Designing an antibody against a pyridoxamine 5'-phosphate oxidase N-terminal domain-containing protein

Target sequence: MTLSPALSALADESFVSLTTFRRSGVGVSTPVWISRDGTELIVTTPRKSGKVKRLRNDPRVTLVPCDRRGRVKEGAAVVEGSARIVSDEETVERLGKVFARKYRLEYRVFLFIEGIVTRGDRTRVMLRISDR

Starting antibody Fv, numbered sequentially along each chain: VH: EVQLVQSGAEVKKPGSSVKVSCKASGYTFTDAAISWVRQAPGQGLEWMGEINPDYGKTYYAQKFQGRVTITADESTSTAYMELSSLRSEDTAVYYCARSSYDPYDYFDYWGQGTLVTVSS VL: NFMLTQPHSVSESPGKTVTISCTRSSGIIGGKLLQWYQQRPGSAPTTVIYRGNKRPSGVPDRFSGSIDSSSNSASLTISGLKTEDEADYYCQSLDTRLIGLVFGGGTKLTVL

The predicted pose of the binder on its target:
């Protein structure tokens, strides 16, 4: 299978605003790095993030291109998707290299700062995003 | 065997530009980044910038921002560094160096160096 | 902006141990962001330590690296010093604010 046209358009973006939903239906949007692995988009996030908690309840997501602060360009198309959480260590490590390849020095900075903020707790999972 | 082979020495006048090439072989060109590092005579190493040829993404040291352009040509497996508005203090040996995409990588292979002399 | 400060020169006799320091002027010295390079006269540099304390294949185990958080510094230690170790040594790290690489000023090791 190939990545759908709507999701494929996002694979080359530097940032997308990823929206996940509370049980109340309220969306929570955060800017994330985005990359591609095969037929899906991937997002890296801490295991204990709010995104992970919300996705366990509701796998729906929306994505829209944004800047690093999450600001969306006027007229940008919102893309709907479904996300699943991937947490096995081997796959998370492999997909981490995909981000290292795309984001090079910024990813290295990010990992270093995260290590300080989390006091060494850097357990991450991946989100795999496909059509709904 | 991985090799990085650079273009030959150049003598330049102040105010001109120089473009140094770095031809990579022995690996898939888009599997690693290429950095440029210079060393003035008797001085230390100075990082100038880097290109990720897979995405065309570049990084430039603040000191060289606006004067340096780093490019890559996948079809010839060659990276280029162009330095404009040359001054005498730009006289140096210019190296290219390869680093993998591992987030904690280092420069595992270096070119032989290219001497650029800027004199009036 | 930060600097990586190294002594200009160090010297020691064959068979002895030498330590070269690398002090980061601001921000936390991150061991996993720190490399050491050796450059012999007339040659391109080669890596002797990466990630603060790891050796590439082919680098003798008499080369070791360490991080001292209290002094915000890294150290390269060479034991069993040989005349072939005479070279310039550079530490290198990542500037997390400007997103770029930074080398220390270099240390000339003389083996007498």
């Amino acid at each position: 299978m190939t990545l759908s046209p709507a999701l494929s358009a996002l694979a080359d973006e530097s940032f997308v605003s990823l929206t996940t939903f509370r049980r109340s239906g309220v969306g929570v949007s955060t800017p994330v790095w985005i990359s591609r692995d095969g037929t899906e988009l991937i997002v890296t996030t801490p295991r204990k993030s709010g995104k992970v908690k919300r996705l366990r309840n509701d796998p729906r997501v929306t994505l829209v291109p944004c800047d690093r602060r999450g600001r969306v360009k006027e007229g940008a198309a919102v893309v709907e998707g479904s996300a699943r959480i991937v947490s096995d260590e081997e796959t998370v490590e492999r997909l981490g290299k995909v981000f290292a390849r795309k984001y090079r020095l910024e990813y290295r900075v990010f990992l270093f700062i995260e290590g300080i903020v989390t006091r060494g707790d850097r357990t991450r999972v991946m989100l795999r995003i496909s059509d709904r | 065997e991985v090799q990085l082979v650079q273009s030959g020495a150049e003598v330049k006048k102040p105010g001109s530009s120089v473009k140094v090439s770095c031809k990579a072989s022995g690996y898939t060109f888009t599997d690693a980044a290429i950095s440029w590092v210079r060393q003035a005579p008797g001085q230390g190493l100075e990082w100038m910038g880097e290109i990720n040829p897979d995405y065309g993404k570049t990084y430039y040291a603040q000191k060289f921002q606006g004067r340096v352009t780093i490019t890559a040509d996948e079809s010839t497996s060659t990276a280029y560094m162009e330095l404009s508005s040359l001054r005498s203090e730009d006289t140096a040996v210019y190296y290219c160096a390869r680093s993998s995409y591992d987030p904690y990588d280092y420069f595992d292979y270096w070119g032989q160096g290219t001497l650029v002399t800027v004199s009036s | 902006n930060f600097m990586l400060t190294q002594p200009h020169s160090v010297s020691e006799s064959p068979g002895k141990t030498v330590t070269i320091s690398c002090t980061r002027s601001s921000g936390i010295i991150g061991g996993k962001l720190l490399q050491w390079y050796q450059q012999r006269p007339g040659s391109a540099p080669t890596t002797v330590i990466y990630r603060g304390n790891k050796r590439p294949s082919g680098v003798p185990d008499r080369f070791s690296g360490s991080i001292d958080s209290s002094s915000n510094s890294a150290s390269l230690t060479i034991s069993g010093l040989k005349t072939e170790d005479e070279a310039d040594y550079y530490c290198q790290s990542l500037d997390t604010r400007l997103i770029g690489l930074v080398f220390g000023g270099g240390t000339k090791l003389t083996v007498l």

All structures and outcomes here are computed predictions, untested by experiment.

Problem: True or false: heavy-chain Ser99→Val and Asp105→Met, with light-chain Leu33→Asp, weaken predicted binding relative to the starting design.

Solution: True, and the model cannot place the variant reliably. In heavy-chain CDR3, Ser99 hydrogen-bonds to target Arg104, while Asp105 forms salt bridges with target Arg104 and Arg108. Their nonpolar replacements can do neither, which may explain the loss.

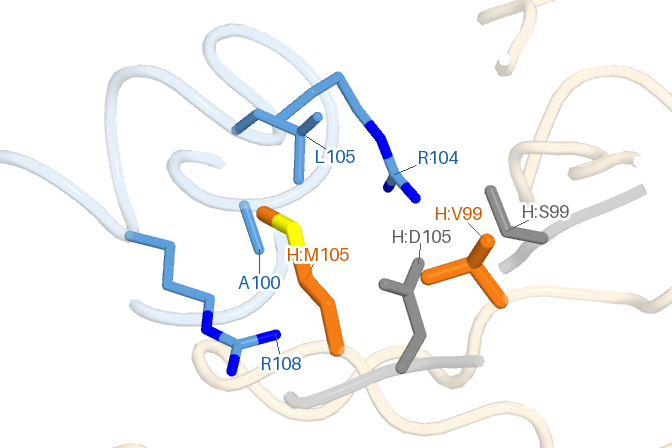
Heavy-chain Asp105→Met and Ser99→Val near target Arg104 and Arg108, with old side chains gray, new ones orange and target residues blue. Only one of the repeated predictions is pictured each time, with dashes for its possible hydrogen bonds; a bond that most other predictions lack is treated as absent in the text.

Problem: I'm curious: do heavy-chain Glu50→Met, Asn52→Glu and Ser99→Gln leave the target more firmly bound?

Solution: No, predicted binding is far weaker, with no dependable structure. In heavy-chain CDR2, Glu50 pairs with target Arg104, and Asn52 hydrogen-bonds to the backbone of target Arg101. Methionine cannot keep that charge pair, a plausible cause among three changes.

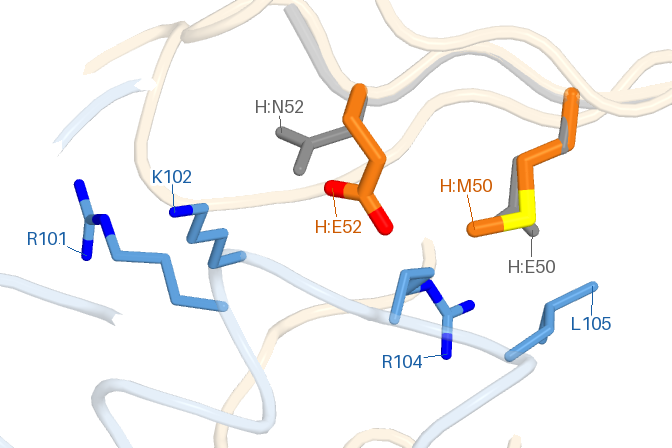
Heavy-chain Asn52→Glu and Glu50→Met, overlaid on the earlier pose near target Arg101 and Arg104.

Problem: Do heavy-chain Ser99→Gly and light-chain Ile28→Val disrupt association with the target?

Solution: Yes, predicted association weakens, and the new contacts are uncertain. Glycine lacks the hydroxyl that bonds to target Arg104, while valine shortens a CDR1 side chain that only grazes target Phe112 and Ile116.

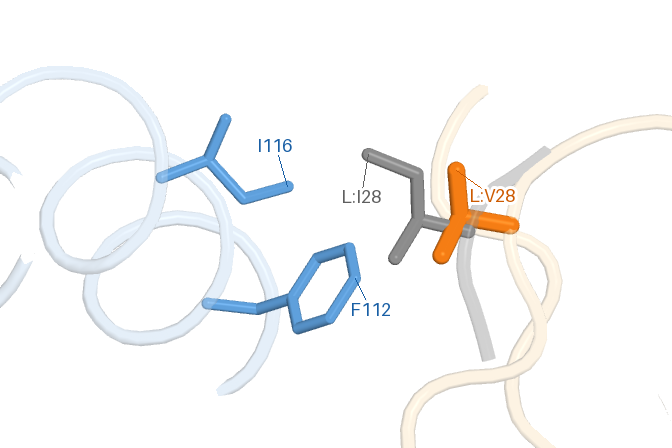
Light-chain Ile28→Val near target Phe112 and Ile116.

Problem: True or false: heavy-chain Tyr101→Phe, with light-chain Leu33→Asp and Leu94→Val, loosens binding.

Solution: False; predicted binding tightens, and this becomes the running best. Heavy-chain Phe101, in CDR3, lies against target Arg101 and Arg104 as tyrosine does. Light-chain Asp33, in CDR1, keeps leucine's contacts with target Arg108 and Phe112 and adds a salt bridge to that arginine. Light-chain position 94, in CDR3, trades target Leu105, Arg108 and Val109 for Phe112. The new charge pair may help, though no mutation is isolated.

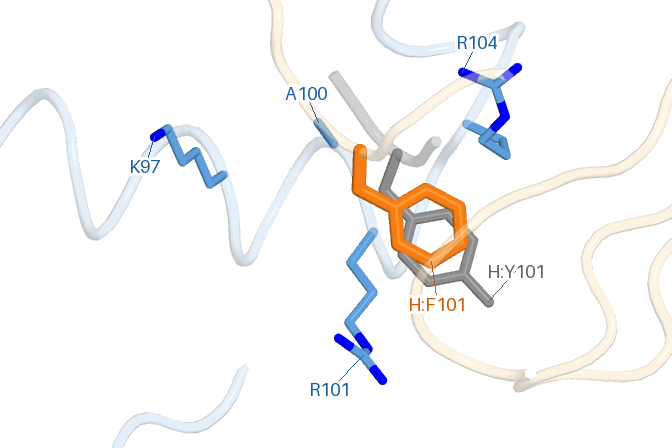
Heavy-chain Tyr101→Phe near target Arg101 and Arg104.

Problem: I would welcome your view: do heavy-chain Glu50→Asp, Phe101→His and Pro103→Gln give a firmer hold?

Solution: No, the predicted hold is far weaker and its geometry unresolved. The shorter aspartate may struggle to reach target Arg104. The other mutations put polar groups where phenylalanine meets target Arg101 and Arg104 and proline meets target Leu111.

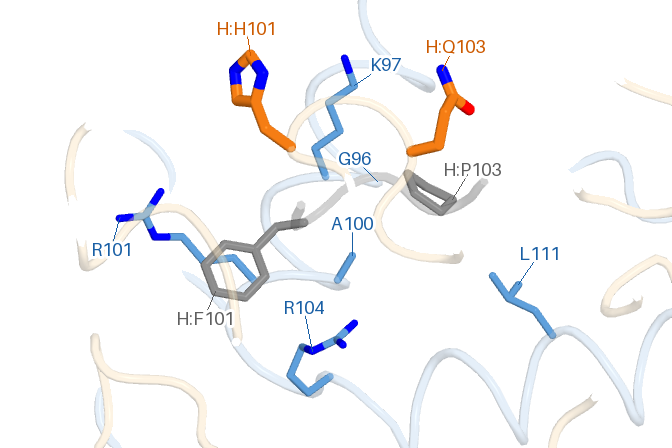
Heavy-chain Pro103→Gln and Phe101→His, overlaid on the earlier pose near target Arg101, Arg104 and Leu111.

Problem: Do heavy-chain Tyr55→Asp and light-chain Ile28→Ser disrupt association?

Solution: No, predicted association improves, and both carry forward. In heavy-chain CDR2, Tyr55 rests on target Arg101 and Lys102, whereas aspartate only brushes the lysine. Light-chain Ser28 still meets target Ile116, and light-chain Val94 gains contact with target Arg108. An acid may suit this positive neighbourhood, but the contacts offer no clear explanation.

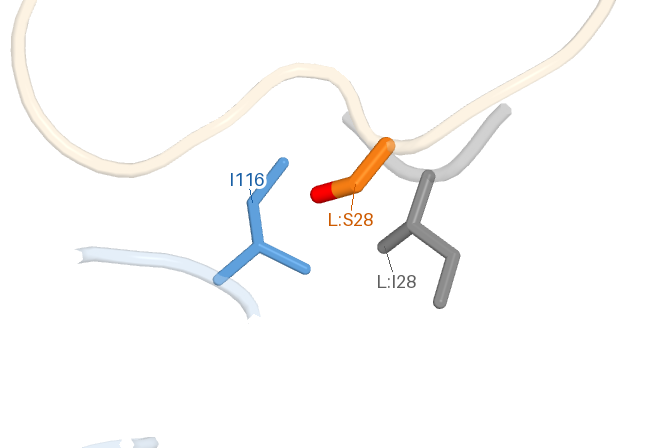
Light-chain Ile28→Ser beside target Ile116.

Problem: True or false: light-chain Gln35→Glu and Leu101→Gln give weaker binding than the running best.

Solution: True, far weaker in the prediction. Both positions go from marginal to closer contact: light-chain Glu35 pairs with target Arg108, and light-chain Gln101 rests on target Leu105. However, light-chain Asp33 leaves target Arg108 for Arg122, and heavy-chain Asp105 loses its bridge to target Arg104. A new salt bridge can apparently come at the expense of existing ones.

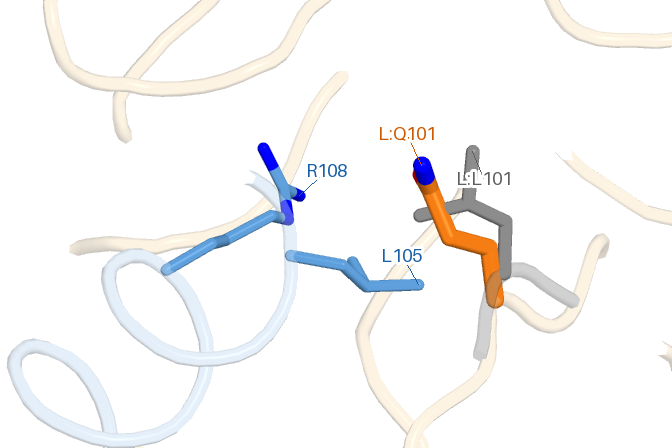
Light-chain Leu101→Gln near target Leu105 and Arg108.

Problem: I wonder, do heavy-chain Asp105→Glu and light-chain Asp33→Gln secure the target more firmly?

Solution: No, modelled binding falls sharply, with no trustworthy arrangement. Both aspartates pair with target Arg108. Lengthening one and neutralizing the other probably upsets the fit around that arginine.

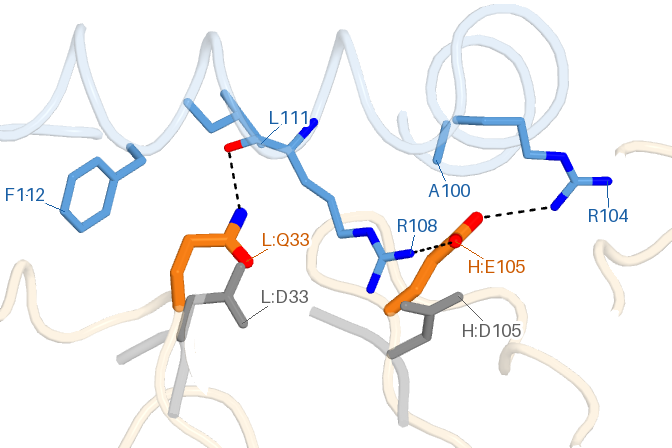
Heavy-chain Asp105→Glu and light-chain Asp33→Gln near target Arg104, Arg108 and Phe112.

Problem: Do heavy-chain Ser100→Gln and light-chain Arg97→Ser disrupt association?

Solution: No, predicted association strengthens, and both CDR3 mutations join the running best. Before and after, the heavy-chain residue only skims target Arg104, and the light-chain residue has no stable target contact. Heavy-chain Glu50 gains contact with target Leu105, but heavy-chain Asp105 loses its bridge to target Arg104, and light-chain Thr96 leaves target Val109 and Ile113. These shifts do not explain the gain, though shedding a positive charge might ease repulsion.

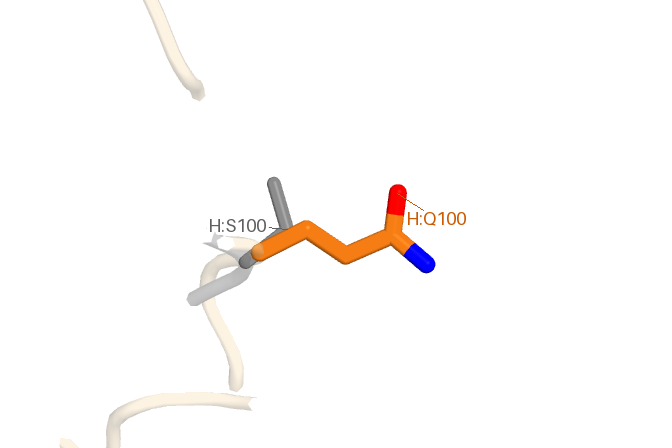
Heavy-chain Ser100→Gln, with no target residue near enough to draw.

Problem: True or false: heavy-chain Asp54→Ser and light-chain Ile99→Tyr make binding less tight.

Solution: True, according to the model. The heavy-chain CDR2 mutation reduces a salt bridge with target Arg101 to a hydrogen bond. The light-chain CDR3 tyrosine keeps target Leu105 and Glu106 and adds Val109, but heavy-chain Glu50 and Asn52 lose packing against target Leu105 and Arg104, respectively. The larger ring may shift the fit.

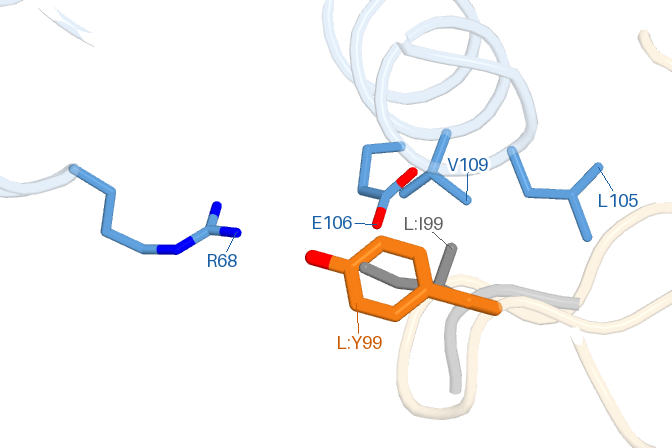
Light-chain Ile99→Tyr near target Leu105, Glu106 and Val109.

Problem: What do you think: do heavy-chain Phe101→Ser and light-chain Gly30→Ala and Leu101→Phe firm up binding?

Solution: No, predicted binding is much weaker, and no convincing complex emerges. Serine removes the ring lying against target Arg101 and Arg104. The original light-chain residues hardly reach the target, although enlarging them could also hurt.

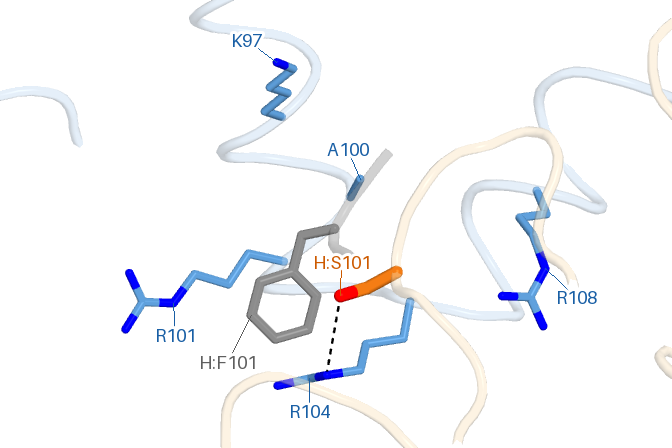
Heavy-chain Phe101→Ser near target Arg101 and Arg104.

Problem: Do heavy-chain Glu50→Asp and light-chain Ser93→Phe and Leu98→Phe disrupt association?

Solution: Yes, severely in the prediction, leaving the new contacts unknown. The acid serving target Arg104 and Leu105 is again shortened. Meanwhile, bulky rings enter CDR3 positions that only graze target Phe112 and Val109, so crowding may contribute.

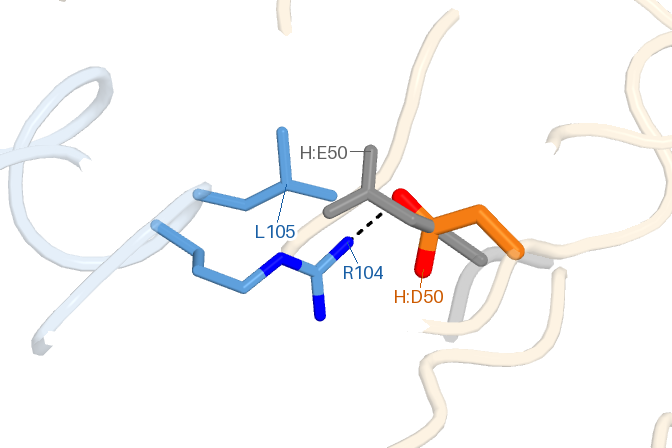
Heavy-chain Glu50→Asp near target Arg104 and Leu105.

Problem: True or false: light-chain Asp33→Trp and Gln35→Ala weaken binding.

Solution: True; computed binding is far weaker, with no reliable placement. Tryptophan cannot replace aspartate's salt bridge to target Arg108 and may crowd target Phe112. Alanine removes a polar group at the edge of the same arginine.

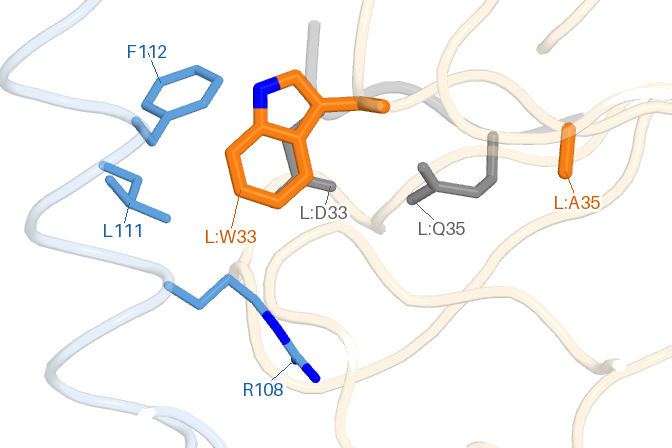
Light-chain Asp33→Trp and Gln35→Ala near target Arg108 and Phe112.

Problem: I'm curious: do heavy-chain Thr30→Ile and Asp54→Thr hold the target more firmly?

Solution: No, about as firmly in the model, so the running best stays. Heavy-chain position 30, in CDR1, bonds to target Arg101 through its backbone, which isoleucine preserves. Heavy-chain Thr54 replaces a salt bridge to that arginine with a hydrogen bond, suggesting this charge is dispensable.

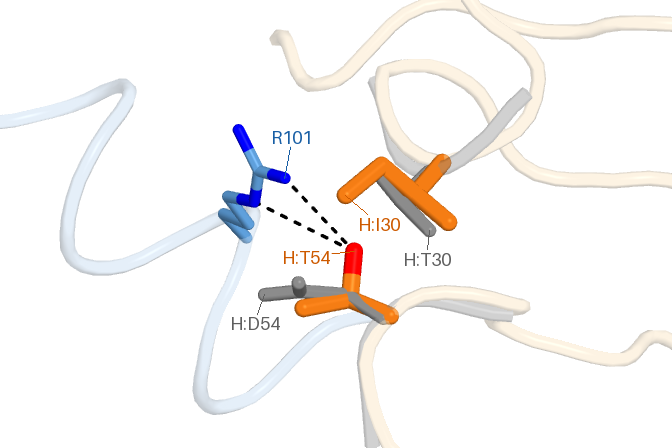
Heavy-chain Thr30→Ile and Asp54→Thr beside target Arg101.

Problem: Do heavy-chain Ser99→Gln and light-chain Ser28→Ala disrupt association?

Solution: No, predicted association is essentially unaffected, and neither is kept. Glutamine preserves the hydrogen bond to target Arg104, and alanine still touches target Ile116. This hints that the second step's loss owes more to its other mutations, although the surrounding sequence now differs.

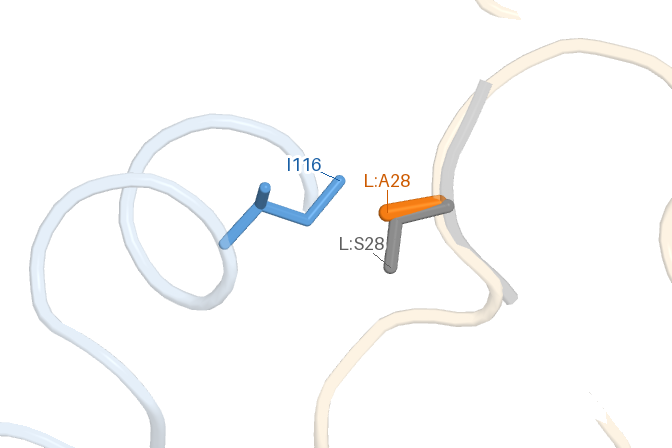
Light-chain Ser28→Ala beside target Ile116.

Problem: True or false: heavy-chain Thr30→Glu and Glu50→Phe loosen binding.

Solution: True; predicted binding drops steeply, and the model settles on no clear structure. Glutamate could in principle retain threonine's backbone bond to target Arg101, but phenylalanine cannot form a salt bridge with target Arg104, making it the likelier cause.

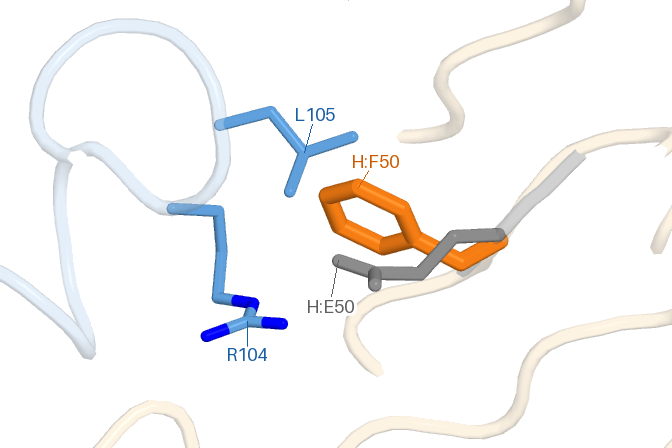
Heavy-chain Glu50→Phe, overlaid on the earlier pose near target Arg104 and Leu105.

Problem: I would value your insight: do light-chain Ser28→Val and Ile99→Asn leave the target more firmly bound?

Solution: No, far less firmly in the prediction. Valine maintains contact with target Ile116, but asparagine keeps only target Glu106 and lets go of Leu105. Heavy-chain Glu50 and Asn52 also lose packing, as in the step with tyrosine at light-chain 99. Both isoleucine's shape and its nonpolar surface seem to matter.

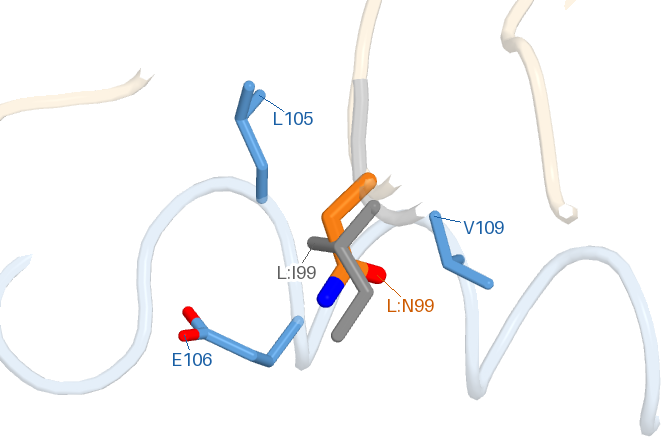
Light-chain Ile99→Asn near target Leu105, Glu106 and Val109.

The overall best comes from the ninth step. It carries heavy-chain Tyr55→Asp, Ser100→Gln and Tyr101→Phe, with light-chain Ile28→Ser, Leu33→Asp, Leu94→Val and Arg97→Ser. Its predicted binding is far better than the starting design's, and its interface is modelled with moderate confidence.

Final sequence: VH: EVQLVQSGAEVKKPGSSVKVSCKASGYTFTDAAISWVRQAPGQGLEWMGEINPDDGKTYYAQKFQGRVTITADESTSTAYMELSSLRSEDTAVYYCARSQFDPYDYFDYWGQGTLVTVSS VL: NFMLTQPHSVSESPGKTVTISCTRSSGSIGGKDLQWYQQRPGSAPTTVIYRGNKRPSGVPDRFSGSIDSSSNSASLTISGLKTEDEADYYCQSVDTSLIGLVFGGGTKLTVL

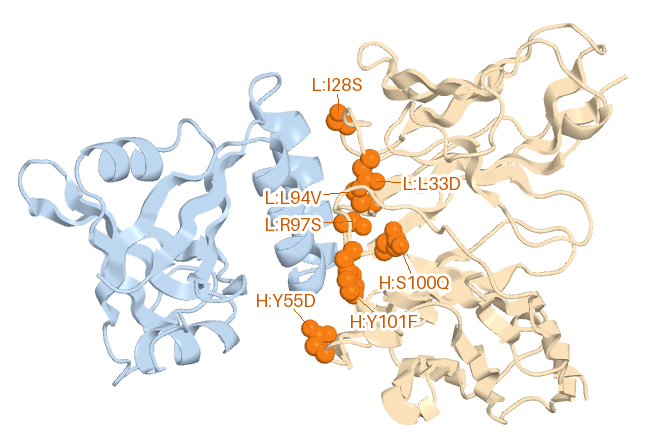
The final complex, with the target pale blue, the binder pale orange and side chains changed from the start as orange spheres.

The predictions favor well-placed acids facing the target's arginines: heavy-chain Asp31 for target Arg101, heavy-chain Glu50 for target Arg104, and light-chain Asp33 for target Arg108. Around these, they favor a hydrogen-bonding side chain at heavy-chain 99, phenylalanine at heavy-chain 101, and isoleucine at light-chain 99 against target Leu105. Heavy-chain Lys57 and Tyr59 engage target Glu106, though they, like heavy-chain Asp31, are never varied. Heavy-chain 30 and 54 and light-chain 28 appear to tolerate some change.

Because every step combines mutations, these preferences remain inferences. The predictions argue against shortening or neutralizing heavy-chain Glu50, making heavy-chain Phe101 or light-chain Ile99 polar, and replacing light-chain Asp33 or giving it a rival for target Arg108.